# Reshaping a minibinder against Q8LAR0

An arginine in a loop of the target protein, UniProt Q8LAR0, offered a positive charge to this 92-residue minibinder. The same site held a proline, aromatic rings and several glycines. All structures and binding outcomes here were computed, with no measured affinities behind them.

Target sequence: FNDGLLPNGDFELGPRHSDMKGTQVINITAIPNWELSGFVEYIPSGHKQGDMILVVPKGAFAVRLGNEASIKQKISVKKGSYYSITFSAARTCAQDERLNVSVAPHHAVMPIQTVYSSSGWDLYSWAFKAQSDYADIVIHNPGVEEDPACGPLIDGVAMRALFPPRPTNKNILKNGGFEEGPWVLPNISSGVLIPPNSIDDHSPLPGWMVESLKAVKYIDSDHFSVPQGRRAVELVAGKESAVAQVVRTIPGKTYVLSFSVGDASNACAGSMIVEAFAGKDTIKVPYESKGKGGFKRSSLRFVAVSSRTRVMFYSTFYAMRNDDFSSLCGPVIDDVKLLSARRP

Starting binder: SKVTIRIEITVPDPETAEEIAEELKEFIEWLAELLGLEVEIEVEVRGDTVIVTIKIKGDPEEVEYLVKLLEMWLEELAKKLGGRVEVEVERE

The binder met the target with two helices. On helix 1, E23 and E26 formed salt bridges with that arginine, target R16, while F27 lay against target Y42 and F61, and W30 spread across target H17, M20, T23, Y42 and P44. On helix 2, L69, M72 and W73 gathered around target A60, and K80 paired with target D10.

Each round changed the best binder so far, called the template. All changes refer to binder residues.

## Round 1: E19K/L34I

The E19K/L34I changes were predicted to spare affinity, and the template was kept. Both sat on helix 1, where position 19 made no lasting target contact with either charge. Isoleucine at 34 preserved leucine's contacts with target G22 and T23 and added P44, so a similarly sized hydrophobic group seemed acceptable there.

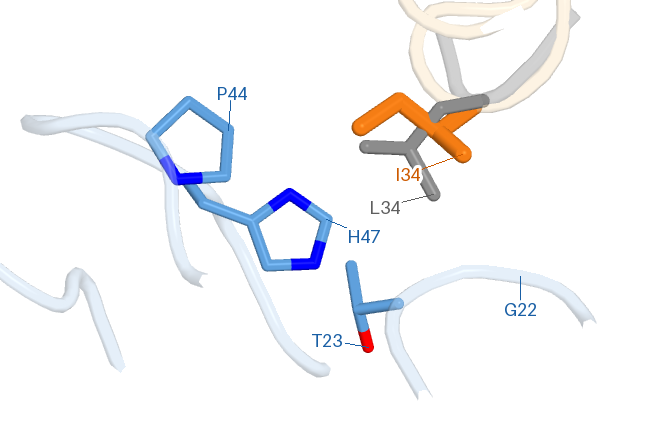
L34I beside target G22, T23, P44 and H47, with the old side chain gray, the new one orange and target residues blue. Only one of the repeated predictions is pictured each time, with dashes for its possible hydrogen bonds; the discussion ignores those that don't recur across predictions.

## Round 2: E19K/M72F

E19K/M72F was classified by prediction as strongly affinity-reducing and was dropped. Binder M72, on helix 2, had rested on target G59 and A60, but the variant could not be placed reliably on the target. Glycine and alanine bring a partner close to the backbone, which may suit a flexible methionine better than a rigid ring.

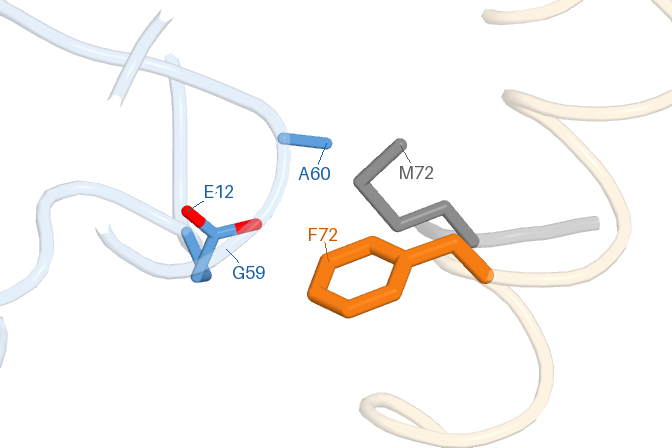
M72F with target E12, G59 and A60.

## Round 3: E19Y

Relative to the template, E19Y was predicted to bind better, and it became the new template. Neither glutamate nor tyrosine at this helix 1 position engaged the target consistently. The gain belonged to this single change, but the contacts did not explain it.

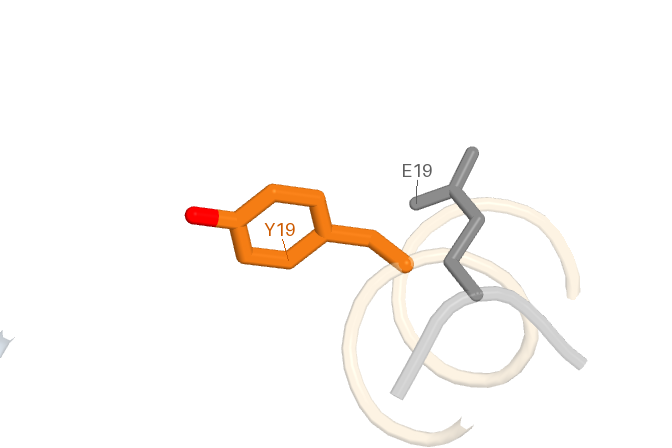
E19Y, with no target residue near enough to draw.

## Round 4: Y19K/I20M

The Y19K/I20M variant was expected to bind about as strongly as the template, which stayed in place. These helix 1 neighbors held no persistent target contact before or after. Giving up the tyrosine carried no evident cost in this pairing.

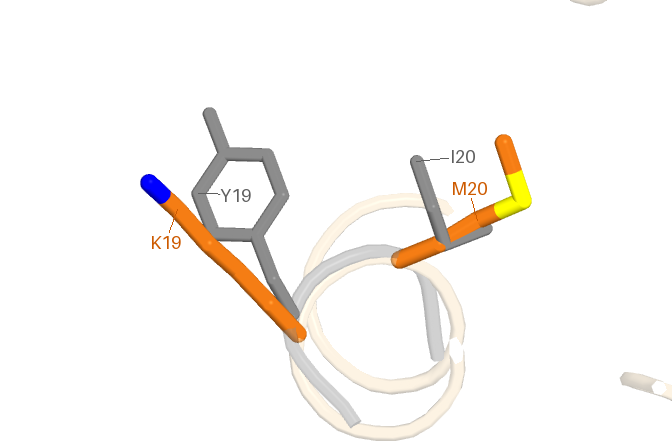
Y19K/I20M, with no target residue in drawing range.

## Round 5: Y19K/M72W

The modeled complex suggested that Y19K/M72W greatly loosened binding, so it was discarded. Position 19 remained unengaged. Tryptophan at 72 still met target G59 and A60, but binder E23 lost its salt bridge to target R16, and binder E76 lost contact with target G59. Together with round 2, this suggested that an aromatic group at 72 disturbed the binder's seating, although neither ring was tried alone.

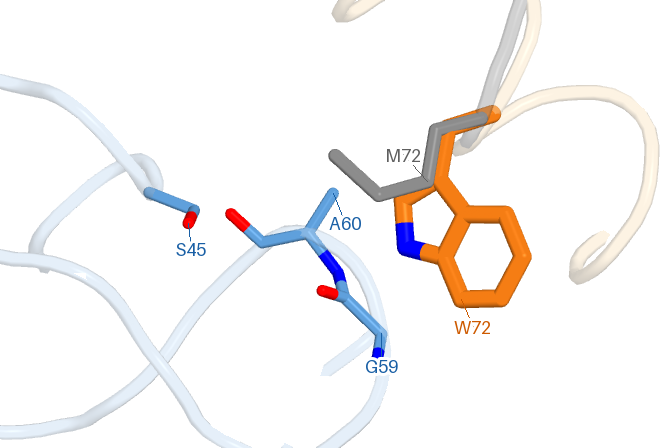
M72W with target S45, G59 and A60.

## Round 6: Y19K/K79E

The Y19K/K79E changes were predicted to compromise affinity and were not kept. Neither position 19 nor position 79, on helix 2, had a regular target partner in either design. Elsewhere, binder Y65 lost a hydrogen bond to the backbone of target H47, while binder K80 gained contact with target L13. Any effect of the charge reversal at 79 appeared indirect.

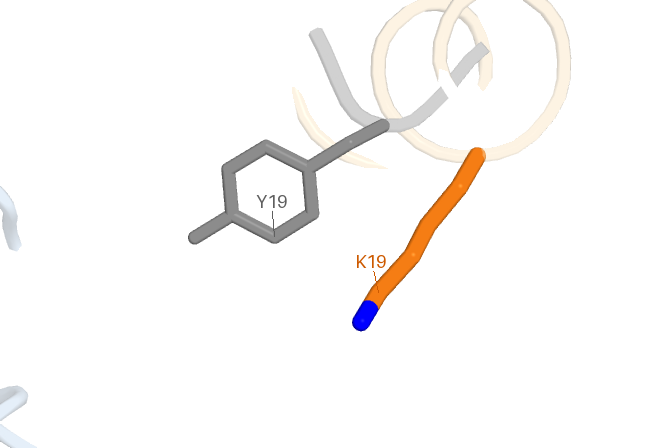
Y19K, with no target residue close enough to show.

## Round 7: Y19K/I20Y

For Y19K/I20Y, the computed classification was affinity-reducing, and the template stood. Neither position formed a stable target contact. This variant differed from that of round 4 only in having tyrosine rather than methionine at 20, so the ring was the poorer choice, perhaps because it fitted less well within the binder.

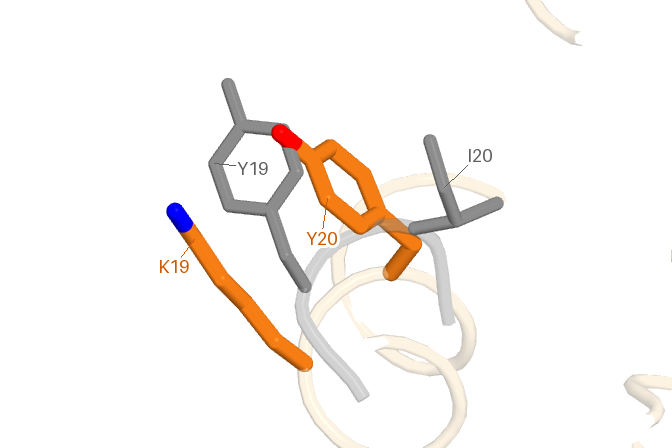
Y19K/I20Y, with no target residue near enough to draw.

## Round 8: Y19K/E23Q

Relative to the template, Y19K/E23Q was predicted to bind slightly better, and both changes were carried forward. On helix 1, neutral glutamine at 23 gave up glutamate's salt bridge with target R16 and found no regular replacement, while K19 stayed unengaged. The contacts did not account for the gain, but that salt bridge appeared dispensable.

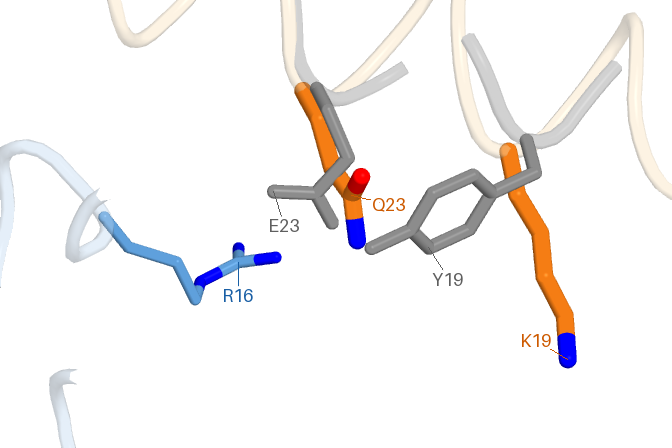
Y19K/E23Q with target R16.

## Round 9: Q23E/L31F

The Q23E/L31F variant was expected to bind more strongly and became the template. The restored glutamate only grazed target L13 and G14, without recovering its salt bridge. Farther along helix 1, L31 had leaned on target F61, whereas F31 met target P44.

Binder Y65 gained a hydrogen bond to the backbone of target P44, and binder L69 reached target S45, while binder L34 left target H47. Aromatic rings often stack well on proline, but neither change could be credited separately.

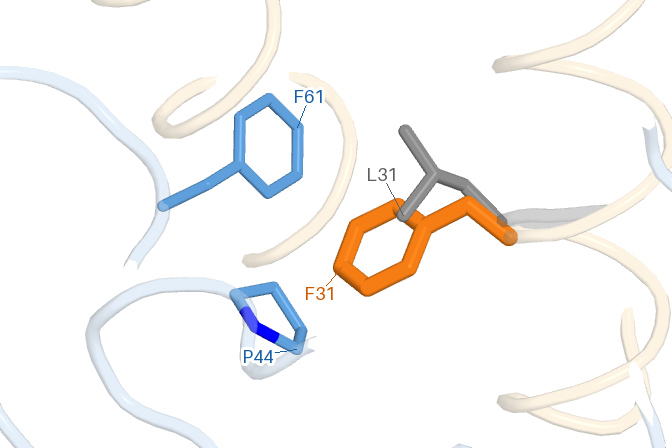
L31F with target P44 and F61.

## Round 10: F31L/E62L

The modeled complex suggested that F31L/E62L loosened binding sharply, and the template was retained. Leucine at 31 only skimmed target P44 and F61, where phenylalanine had rested against P44. Position 62, on helix 2, had no consistent partner either way.

Binder E26 lost its hold on target R16 and H17, and binder W30 lost target T23, despite new contacts for binder F27, W30 and L34. The shift along helix 1 could not be assigned to one change.

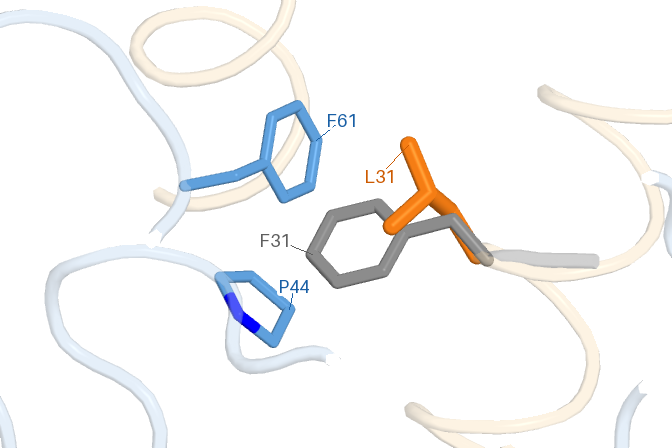
F31L with target P44 and F61.

## Round 11: F31L/L34M

The F31L/L34M changes were predicted to compromise affinity severely and were rejected. In the template, F31 covered target P44, and L34 covered target G22 and T23. The variant had no dependable binding arrangement, so its contacts could not be read. Altering both positions may have unsettled this end of helix 1.

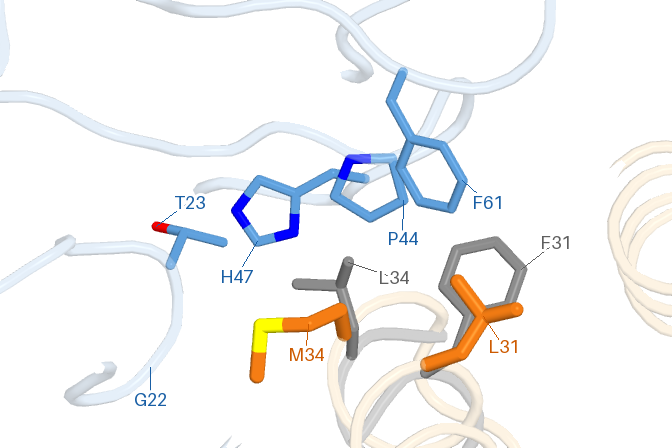
F31L/L34M with target G22, T23, P44, H47 and F61, with the old binder overlaid on the new pose.

## Round 12: E23Q/K25R/L77M

E23Q/K25R/L77M was classified by prediction as slightly affinity-enhancing and became the template. Where E23 had only brushed the target loop, Q23 lay against target L13 and hydrogen-bonded to the backbone of G14. An amide can both donate and accept hydrogen bonds, which suits exposed backbone.

Position 25, on helix 1, remained unengaged. On helix 2, M77 lightly touched target E12 as well as the L13 that leucine had grazed, and elsewhere binder W30 gained target F61. Glutamine offered a plausible explanation, but its contribution was not isolated.

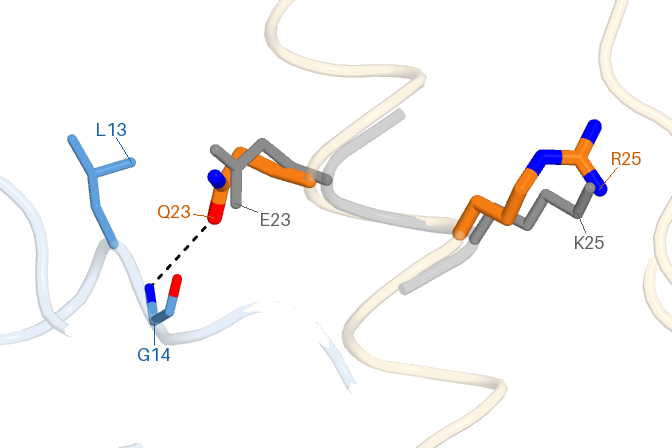
E23Q/K25R with target L13 and G14.

## Round 13: L37V/E71L/G83A

Relative to the template, L37V/E71L/G83A was predicted to bind about the same and was not adopted. Positions 37 and 83 lay in loops and 71 on helix 2, all without sustained target contact before or after. Binder M77 settled more fully against target E12, to no apparent benefit.

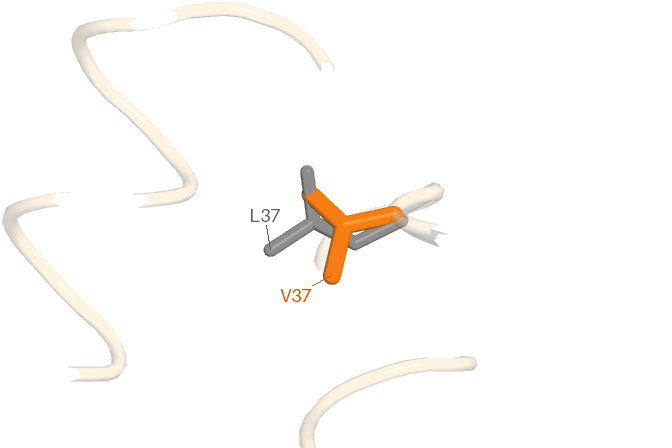
L37V, with no target residue in drawing range.

## Round 14: F27M/M72L

The F27M/M72L variant was expected to bind about as strongly, leaving the template unchanged. Methionine at 27, on helix 1, kept phenylalanine's contact with target F61. Leucine at 72 retained target A60 but lost G59, while binder Y65 and E76 gained contacts with target H47 and K58, respectively. Both positions seemed to accept another hydrophobic side chain of no greater bulk.

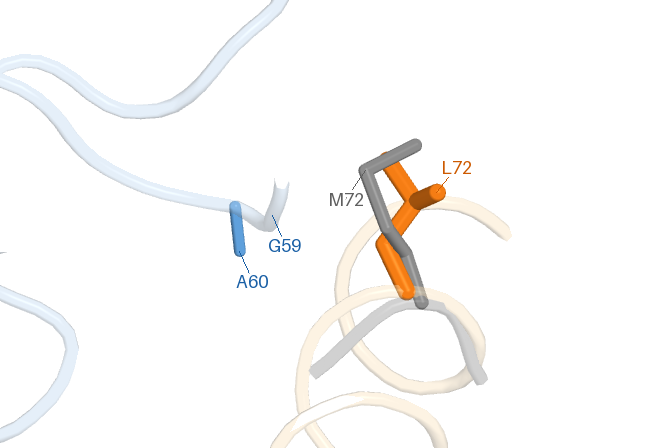
M72L with target G59 and A60.

## Round 15: F31L

The modeled complex suggested that F31L slightly tightened binding, and it was carried forward. Leucine kept the contact with target P44. Binder Q23 and F27 both gained packing against target G14, and F27 also reached target Y42, perhaps because the smaller neighbor let helix 1 settle.

A ring at 31 was therefore unnecessary in this template. That cast suspicion on E62L and L34M in rounds 10 and 11, although those rounds used a different template.

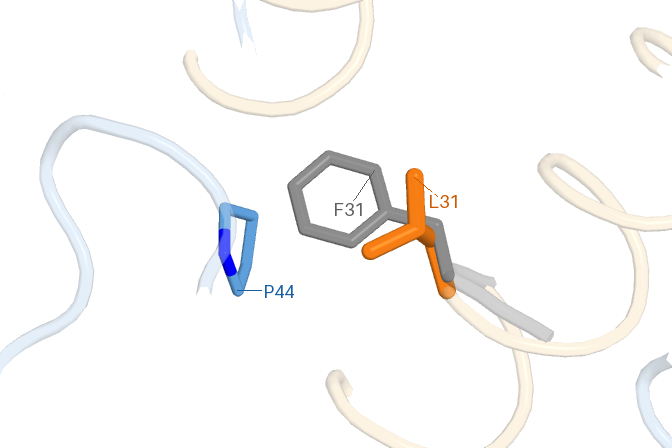
F31L with target P44.

## Round 16: F27W

The F27W change was predicted to compromise affinity and was dropped. Phenylalanine had touched target G14, Y42 and F61, whereas tryptophan kept only F61. Binder E22 and E26 lost their salt bridges to target R16, binder E29 left target H17, and binder K79 came near the like charge of target K58. Since methionine had been tolerated in round 14, excess bulk was the likely problem.

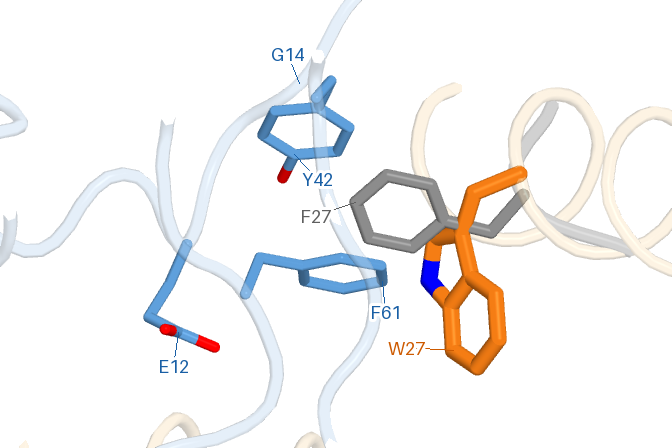
F27W with target E12, G14, Y42 and F61.

## Round 17: M72L

For M72L, the computed classification was affinity-neutral, so the template kept methionine. Leucine covered the same target residues, G59 and A60, consistent with a preference for nonaromatic side chains there.

Binder E22 and E26 again lost their salt bridges to target R16, but binder E76 also moved away from the like charge of target D10. These effects may have offset each other, or the bridges may have contributed little.

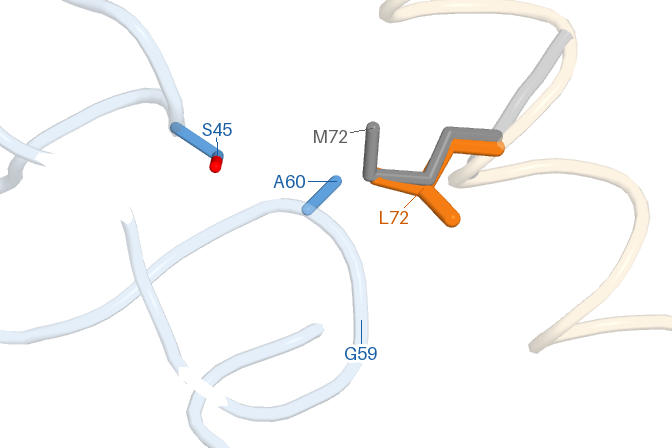
M72L with target S45, G59 and A60.

## Round 18: Q23E/R25K/M77F

Relative to the template, Q23E/R25K/M77F was predicted to bind far worse and was discarded. Glutamate at 23 lost glutamine's contacts with target L13 and G14, including the backbone hydrogen bond. Position 25 stayed unengaged, and F77 pressed on target L13, which methionine had only brushed.

The salt bridges from binder E22 and E26 to target R16 disappeared, although binder E26, L31 and L34 gained other contacts. The ring at 77 may have crowded the target loop, but the three changes were not separated.

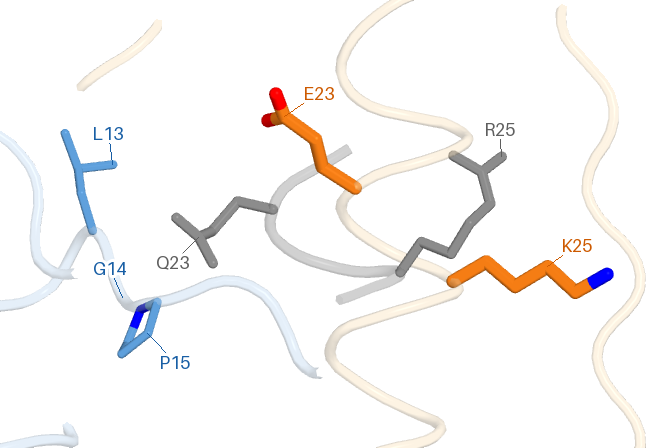
Q23E/R25K with target L13, G14 and P15.

## The final design

The best design was the template from round 15, which differed from the start by E19K/E23Q/K25R/L77M. It was predicted to bind far better than the starting binder, and its interface was modeled with confidence.

Final binder: SKVTIRIEITVPDPETAEKIAEQLREFIEWLAELLGLEVEIEVEVRGDTVIVTIKIKGDPEEVEYLVKLLEMWLEEMAKKLGGRVEVEVERE

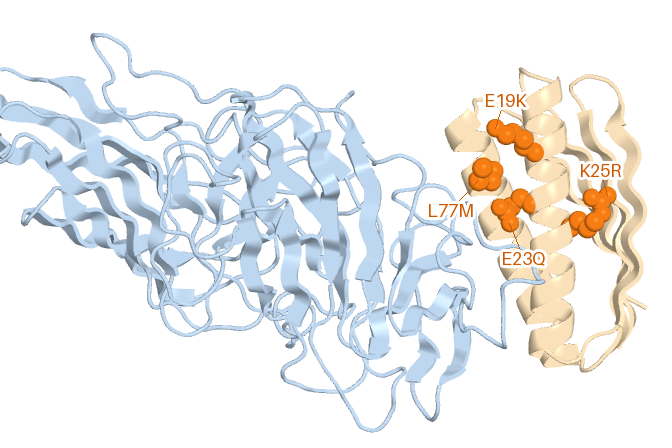
The whole final complex, with the target pale blue, the binder pale orange and side chains that differ from the start as orange spheres.

## What this target wants from a binder

The predictions favored a hydrophobic center over target Y42, P44, A60 and F61, supplied by binder F27, W30, L31, L69 and W73. Binder W30, Y65 and W73 also hydrogen-bonded to the target backbone at G22, S45 and E12, respectively. Those three and L69 were never varied, so their importance was inferred from contacts alone.

Around this center, the predictions favored moderate size: phenylalanine or possibly methionine at 27, leucine narrowly over phenylalanine at 31, leucine or isoleucine at 34, and methionine or leucine at 72. At the rim, the favored design placed Q23 against the backbone of target G14. It paired binder E22 and E26 with target R16, binder E61 with target K48, binder E76 with target K58, and binder K80 with target D10, although bridges to R16 could be lost without a predicted penalty.

The predictions disfavored tryptophan at 27, as well as variants carrying aromatic rings at 20, 72 or 77, or carrying L34M, E62L or K79E. Apart from F27W, all of these came with other changes, so they remained likely liabilities rather than established ones.